# An antibody Fv against archaeal elongation factor 1-beta

The surface that this antibody covered on archaeal elongation factor 1-beta combined exposed loops, neighbouring strands and the end of a helix. It offered hydrophobic side chains, polar groups and accessible backbone.

Target sequence: MGITAVKMKLMPSSPEIDLDQIKEKSKELIEKNNGKNCNFEEEPIAFGLKAIIISFAWPEKQELEPLEKELKEIEDVSSVELIDIRRAFG

Starting Fv: VH: EVQLVQSGAEVKKPGESLKISCKGSGYSFTIHNIGWVRQMPGEGLEWLGIIVPYNGETKYSPSFQGQVTISVDKSINTAYLHWSSLKASDTAMYFCARVVVPKSDTPHPVFKLDPWGQGTLVTVSS VL: EIQMTQSPSTLSASVGDRVTITCRASQSISNNLAWYQQKPGKAPKLLIYKASTLHSGVPSRFSASGSGTEFTLTISGLQPDDFATYYCQQSYDDQFAFGQGTKVEIK

Backbone model:
């Protein structure tokens, strides 16, 4: 079974947004769609905004576009970027 | 209705101090940032800087760094622009605007200014 | 520092005309561009953001396009209410520079 290592960058819509709530919702959506091993990092961007970097494992033959759409629909998320996608080896 | 209401026009002499205000209503004030814009008589718009009401952080345009102070009192939903010593060259219209991050299909955050305050005319003359 | 240059500085037009205003950035700003309209003695108001997205309540005769370094604002079928000064603004970096403005005057 092939897996893909994915990194996505999510931007909140406001400096005061609780990033933990976005992380939890993102994890639910990823796991609901057979993603695994979610890991989160925060990256300061500008003007009090912090991006969330999500790393996760994704089934190789499964499309990412539906997940990207669901993540963009999270109320407090202003943008979603696919920043890295790699085949897992070993 | 989301509104930014600014303090009234000011007539001052060089060397005097001044603090003008921008009061937000109709939204949760700390959700969005506040920017300040200068327009000198007969001229275009110039970005002065931004404040993050949630945590008080500021970022000034290099041209204005050290010349004005931007501050906020979030308990009364008000941002301020402050001069410790006015110059005749500070004569201008000053606008505040709410800085909003809309949803975007691109990876870099996009900003828009909406709404704007009505403006505060500051006149500095001997 | 990202510089924003508008052209033309002044444009004379008649009601019903199609007018185009250009904004050029000194480096790529992706789609991080907004357009504002200002009438004398009034605050600017938002017309377009994300380079081409029409702000709520703005008439459909306004449209915009561009990305990277070249952007245009078009008014199709100019109306009396549209005689004003128009500004572009980049929000790609933390300096949020405006273009110098384009005044649309009645011919």
């Amino acid at each position: 079974m092939g897996i893909t290592a994915v990194k996505m960058k999510l931007m909140p819509s406001s400096p005061e947004i609780d990033l933990d709530q976005i992380k939890e919702k993102s994890k639910e959506l990823i796991e609901k769609n057979n993603g695994k091993n979610c890991n989160f990092e925060e990256e300061p961007i500008a003007f009090g905004l912090k991006a969330i970097i999500i790393s996760f494992a994704w089934p190789e033959k499964q499309e990412l576009e539906p997940l990207e759409k669901e993540l963009k629909e999270i109320e407090d998320v202003s943008s979603v970027e696919l920043i890295d996608i790699r085949r897992a080896f070993g | 209705e989301v509104q930014l209401v600014q303090s009234g026009a000011e007539v001052k002499k060089p060397g005097e101090s001044l603090k003008i205000s921008c009061k937000g209503s109709g939204y949760s004030f700390t959700i969005h940032n506040i920017g300040w814009v200068r327009q000198m008589p007969g001229e275009g718009l110039e970005w002065l800087g931004i404040i993050v009401p949630y945590n008080g952080e500021t970022k000034y345009s290099p041209s204005f760094q050290g010349q004005v102070t931007i501050s906020v009192d979030k308990s009364i939903n008000t941002a301020y622009l402050h001069w410790s010593s006015l110059k005749a060259s500070d004569t201008a219209m000053y606008f505040c605007a709410r800085v909003v991050v809309p949803k975007s299909d691109t990876p870099h955050p996009v900003f828009k200014l909406d709404p704007w305050g009505q403006g505060t005319l500051v006149t500095v003359s001997s | 520092e990202i510089q924003m240059t508008q052209s033309p500085s002044t444009l004379s037009a008649s009601v019903g005309d199609r007018v185009t205003i250009t904004c050029r950035a000194s480096q790529s700003i992706s789609n991080n561009l907004a357009w504002y309209q200002q009438k004398p003695g009034k605050a600017p108001k938002l017309l377009i953001y994300k380079a081409s997205t029409l702000h709520s309540g703005v008439p459909s005769r306004f449209s915009a396009s561009g990305s990277g370094t070249e952007f245009t604002l078009t008014i199709s079928g100019l109306q009396p209410d549209d005689f004003a000064t128009y500004y572009c603004q980049q929000s790609y970096d933390d300096q949020f520079a405006f273009g110098q403005g384009t005044k649309v005057e009645i011919k």

HC and LC mark the binder's heavy and light chains, each numbered sequentially, and residues without a prefix belong to the target. All structures and changes in binding described here were computed, not measured.

In the starting model, HC CDR-H1 and CDR-H2 met the S13–I17 loop, residues from both chains surrounded F47, and HC CDR-H3 reached across to K72–E81. Each design was compared with the parent sequence, meaning the best one up to that point.

## HC Y54A + LC N31S

HC Y54A + LC N31S weakened predicted binding. HC Y54 in CDR-H2 had rested against P15 and E16, whereas LC N31 in CDR-L1 had no steady partner. Losing the ring was a plausible cause, but the replacements were not separated and the design could not be placed reliably on the target.

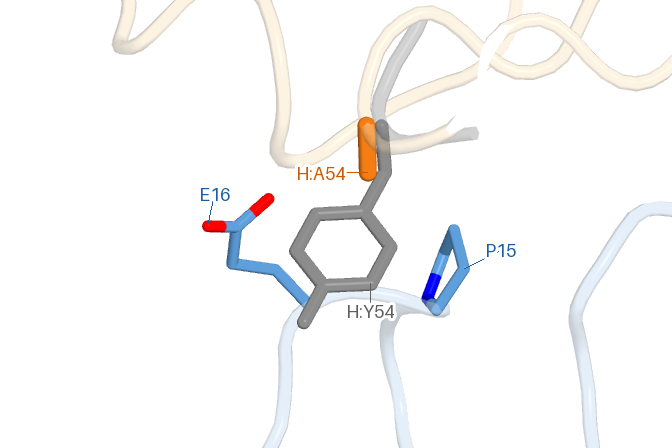
HC Y54A near P15 and E16, with the old side chain gray, the new one orange and target residues blue. Here and below, any dashes link polar atoms that lie close in one sampled model; a bond that most other predictions lack is treated as absent in the text.

## HC V52Q

With HC V52Q, the modelled interface deteriorated sharply. This CDR-H2 valine had nestled against P15, F47 and G48. No dependable pose emerged, but the longer, polar glutamine probably suited that largely nonpolar niche poorly.

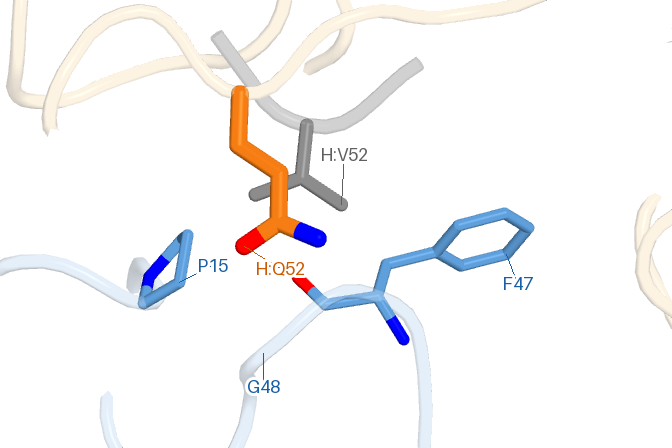
HC V52Q beside P15, F47 and G48.

## HC H32F + HC N33R + HC P102S

Predicted binding was much weaker for HC H32F + HC N33R + HC P102S. In CDR-H1, HC N33 had hydrogen-bonded to the F47 backbone and HC H32 had made no lasting contact, while HC P102 in CDR-H3 only grazed S78. With the new pose uncertain, no single replacement could be blamed.

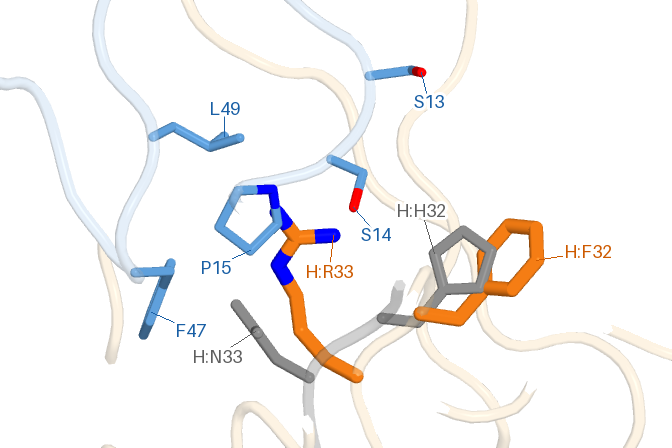
HC N33R and HC H32F near S13–P15, F47 and L49.

## HC N33F + HC K103M

HC N33F + HC K103M also gave far weaker predicted binding. Phenylalanine has no polar group to offer the F47 backbone. Methionine lacks the amine with which HC K103, in CDR-H3, could bond to the backbone of K72, I74 and V77. Either loss may have mattered, and the binding geometry was unresolved.

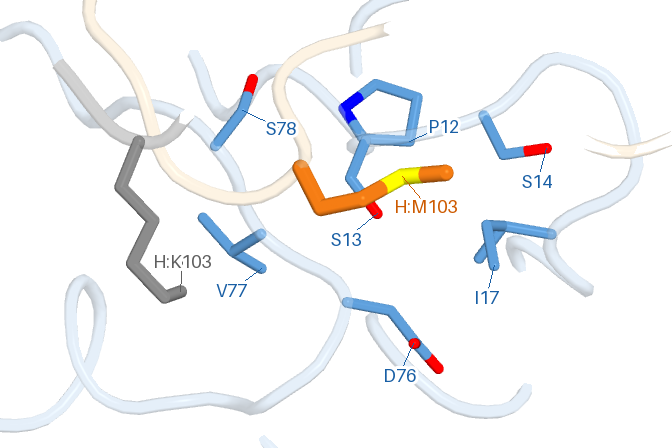
HC K103M laid onto the parent's pose, with P12–S14, I17 and D76–S78.

## HC V101E

The modelled interface deteriorated greatly with HC V101E. The CDR-H3 valine had lightly touched P12, S13, L49 and S78. Although no trustworthy pose was obtained, placing a charge in this partly hydrophobic setting may have cost hydration without adequate compensation.

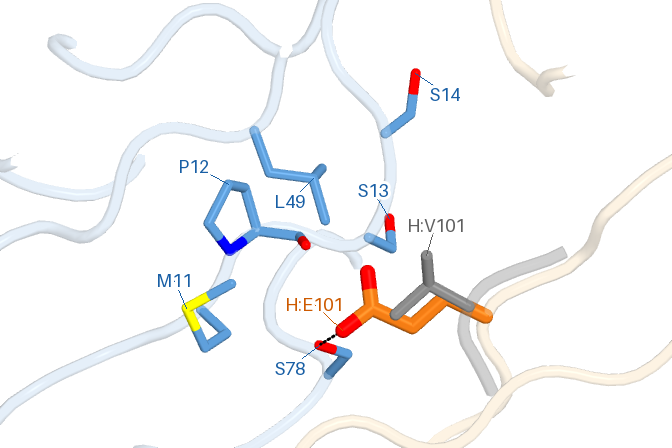
HC V101E among M11–S14, L49 and S78.

## HC T106Y

HC T106Y made predicted binding much weaker. This CDR-H3 threonine had only brushed S79, so lost contacts explained little. The larger ring may have crowded the strand or altered the binder loop, but the model was too uncertain to tell.

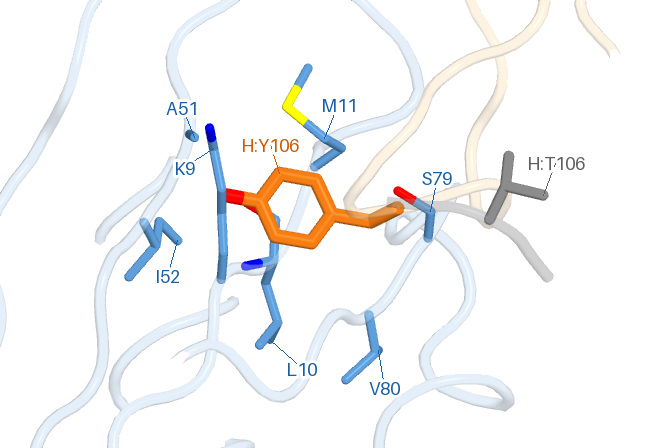
HC T106Y laid onto the parent's pose, near K9–M11, A51, I52, S79 and V80.

## HC P109T

Predicted binding was stronger with HC P109T, which entered the parent sequence. Proline and threonine both lay against M11, so the contacts did not explain the gain. Removing the proline ring may have let CDR-H3 settle differently.

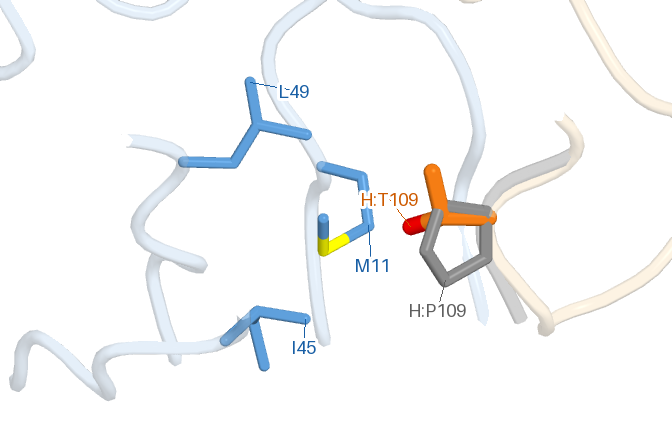
HC P109T near M11, I45 and L49.

## HC Y54A + HC S104G + LC D94A

For HC Y54A + HC S104G + LC D94A, the modelled interface deteriorated markedly. HC Y54 had covered P15 and E16, HC S104 had paired backbone to backbone with S78, and LC D94 in CDR-L3 had flanked F47. Glycine can still form a backbone bond, but its flexibility may have loosened CDR-H3 while the alanines removed packing surface. No reliable pose was available to check this.

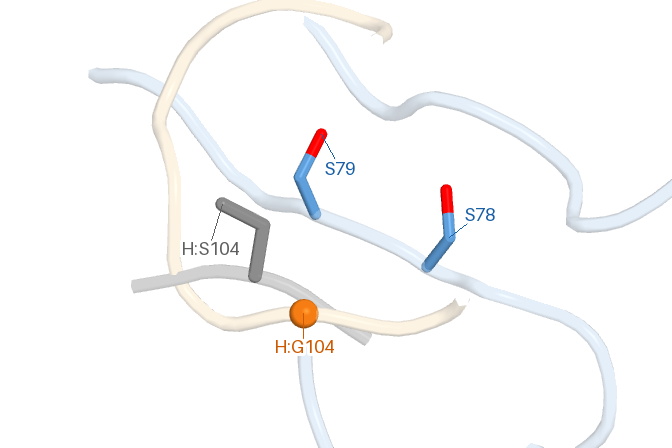
HC S104G beside S78 and S79.

## HC Y54I

On its own, HC Y54I left predicted binding far weaker, with no well-defined pose. Isoleucine is hydrophobic but lacks tyrosine's broad face, and in this parent sequence it apparently could not substitute for the ring against P15 and E16.

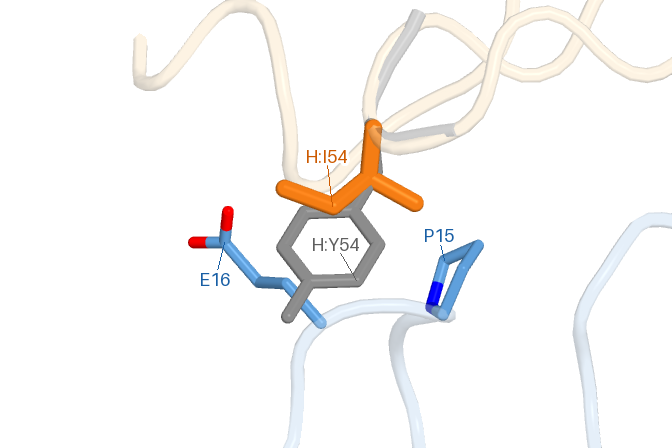
HC Y54I laid onto the parent's pose beside P15 and E16.

## HC I31R + HC Y54I

HC I31R + HC Y54I strengthened predicted binding, and both replacements were carried forward. In CDR-H1, HC I31 had made a backbone hydrogen bond to S14 and leaned on E16. Arginine kept that bond, lay along S14, hydrogen-bonded to S13 and formed a salt bridge with D76. HC I54 touched E16 but not P15.

Because HC Y54I alone had been harmful in the same parent sequence, the rescue belonged to HC I31R, probably through its long reach to polar partners. Arginine was not tested alongside the original tyrosine.

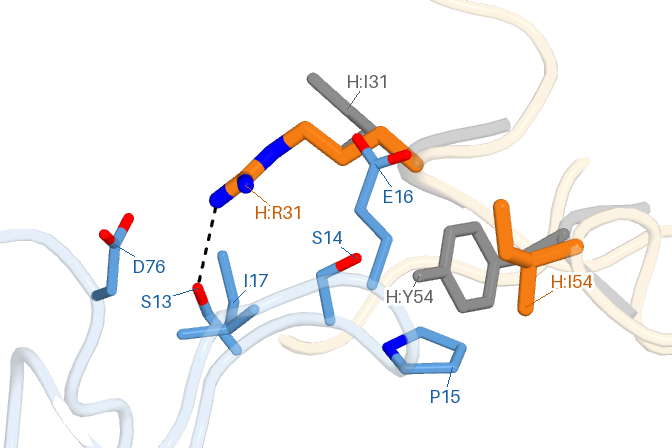
HC I31R and HC Y54I with S13–I17 and D76.

## HC R31Y + HC K103G + HC D105L

Much weaker predicted binding followed HC R31Y + HC K103G + HC D105L. These removed the arginine serving S13, S14 and D76, the lysine bonded to the backbone of K72, I74 and V77, and a CDR-H3 aspartate at the fringe of K72. Losing both basic anchors was a likely cause, although the pose was unsettled and their shares were unknown.

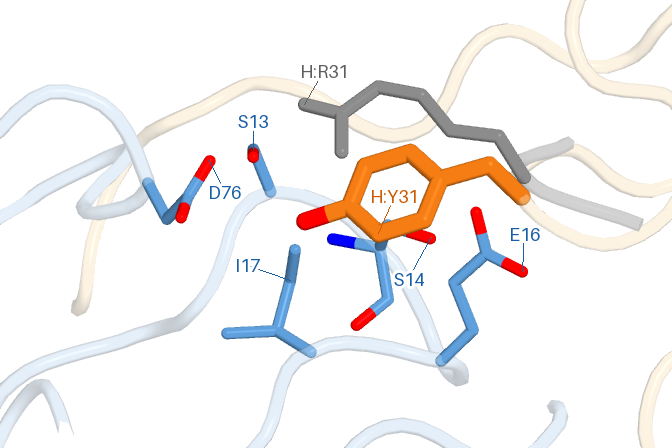
HC R31Y laid onto the parent's pose near S13, S14, E16, I17 and D76.

## HC N33Y + HC V101I + HC P102V

The modelled interface improved with HC N33Y + HC V101I + HC P102V, and this design became the parent sequence. HC Y33 preserved the hydrogen bond to the F47 backbone and added packing against P15 and F47. HC I101 kept valine's contact with S13 and extended to L49, while HC V102, like the proline, only skimmed S78.

Elsewhere, HC R31 gained contact with E16 and HC I54 with P15. HC V52 lost G48, HC K59 lost F47 and HC T109 lost M11. Fuller packing between the target loops plausibly outweighed these losses, but no replacement was tested singly.

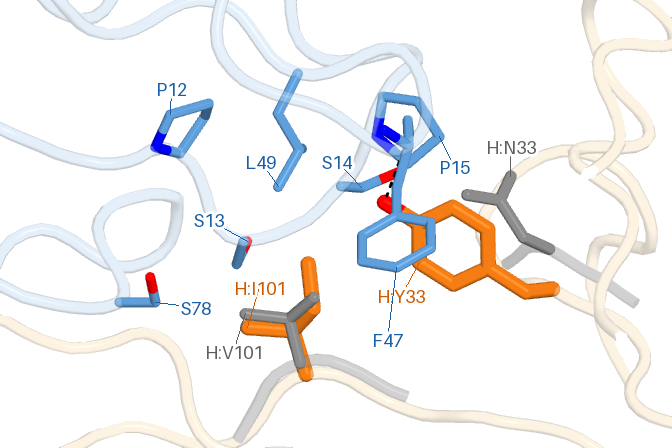
HC V101I and HC N33Y among P12–P15, F47, L49 and S78.

## HC K103S

HC K103S greatly weakened predicted binding. Serine bonded to the S78 backbone in place of lysine's bonds to K72, I74 and V77, and HC P107 lost its backbone bond to S79. A new salt bridge from HC D105 to K72 and renewed contact between HC K59 and F47 did not compensate. Carbonyls at a helix end often welcome a positive group, and serine presumably lacked both the reach and the charge.

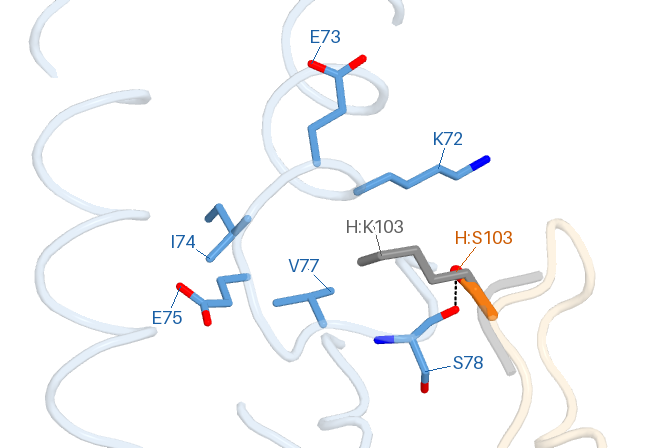
HC K103S near K72–E75, V77 and S78.

## HC R31S + HC Y33W + HC V52S

With HC R31S + HC Y33W + HC V52S, the modelled interface deteriorated substantially. HC S31 made backbone bonds to S14 and E16 but gave up arginine's bond to S13. HC W33 and HC S52 both bonded to the F47 backbone and touched its residue, and the tryptophan reached L49, but neither retained P15.

HC E57 and HC K59 gained contact with F47, while HC F111, LC D94 and LC F96 all lost it. The new hydrogen bonds apparently could not offset the disrupted enclosure of F47 and reduced cover of P15.

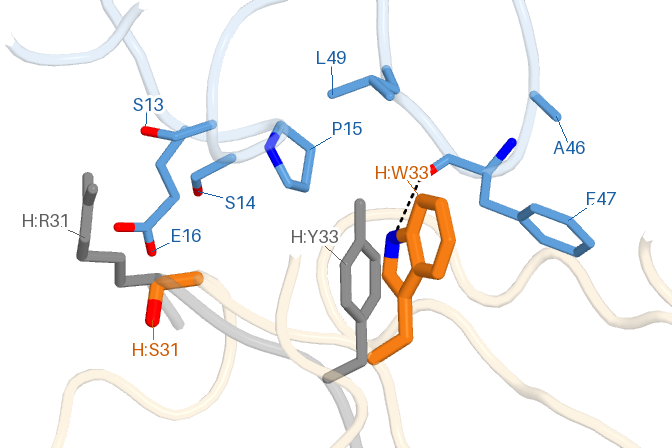
HC R31S and HC Y33W with S13–E16, A46, F47 and L49.

## HC S28G

Predicted binding was essentially unchanged by HC S28G, and the parent sequence was retained. The CDR-H1 serine had made only glancing contact with E16 and glycine made no steady contact, consistent with a peripheral position.

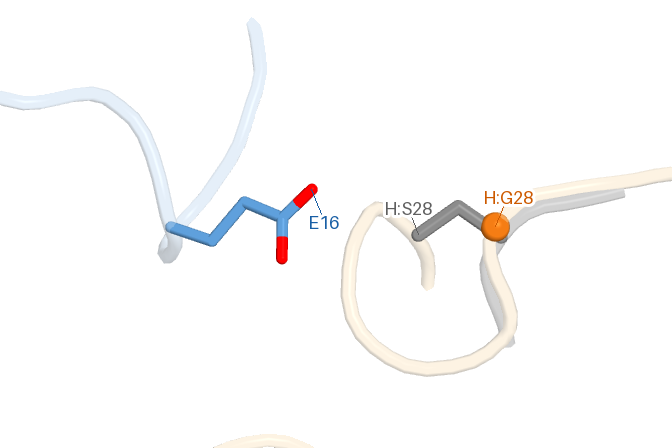
HC S28G near E16.

## The resulting design

The best design carried HC I31R + HC N33Y + HC Y54I + HC V101I + HC P102V + HC P109T. Its predicted binding was far stronger than at the start, and its interface was modelled with confidence.

Final Fv: VH: EVQLVQSGAEVKKPGESLKISCKGSGYSFTRHYIGWVRQMPGEGLEWLGIIVPINGETKYSPSFQGQVTISVDKSINTAYLHWSSLKASDTAMYFCARVVIVKSDTPHTVFKLDPWGQGTLVTVSS VL: EIQMTQSPSTLSASVGDRVTITCRASQSISNNLAWYQQKPGKAPKLLIYKASTLHSGVPSRFSASGSGTEFTLTISGLQPDDFATYYCQQSYDDQFAFGQGTKVEIK

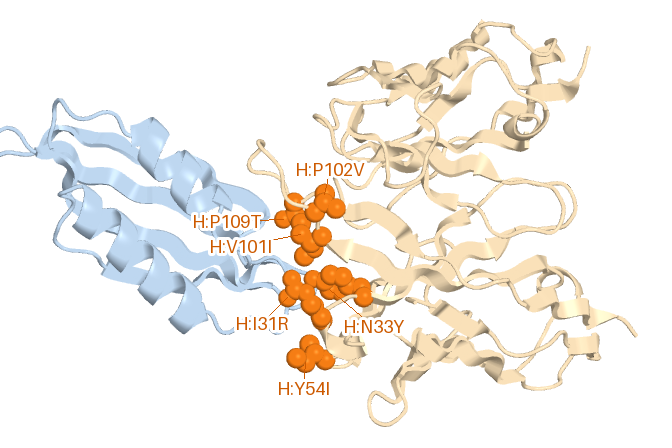
The final complex, with the target pale blue, the binder pale orange and side chains that differ from the start as orange spheres.

## What this target asked of a binder

The predictions favored enclosing F47 with HC Y33, HC I50, HC V52, HC F111, LC D94 and LC F96. Tyrosine at HC 33 offered both a ring and a hydrogen bond, and small to medium aliphatic side chains suited HC 52 and HC 101.

At the S13–E16 loop, they favored arginine at HC 31 beside HC I54, with HC T30 bonded to E16. The arginine's salt bridge to D76 did not persist in the final model, but its bonds to S13 and S14 did. Near the helix end, they favored the long, positive HC K103, accompanied by backbone bonds from HC S104 to S78 and HC P107 to S79. Threonine was preferred to proline at HC 109 for unclear reasons.

The predictions argued against glutamine at HC 52, glutamate at HC 101, tyrosine at HC 106, shortening HC K103, and giving up the HC 54 ring without support from HC R31.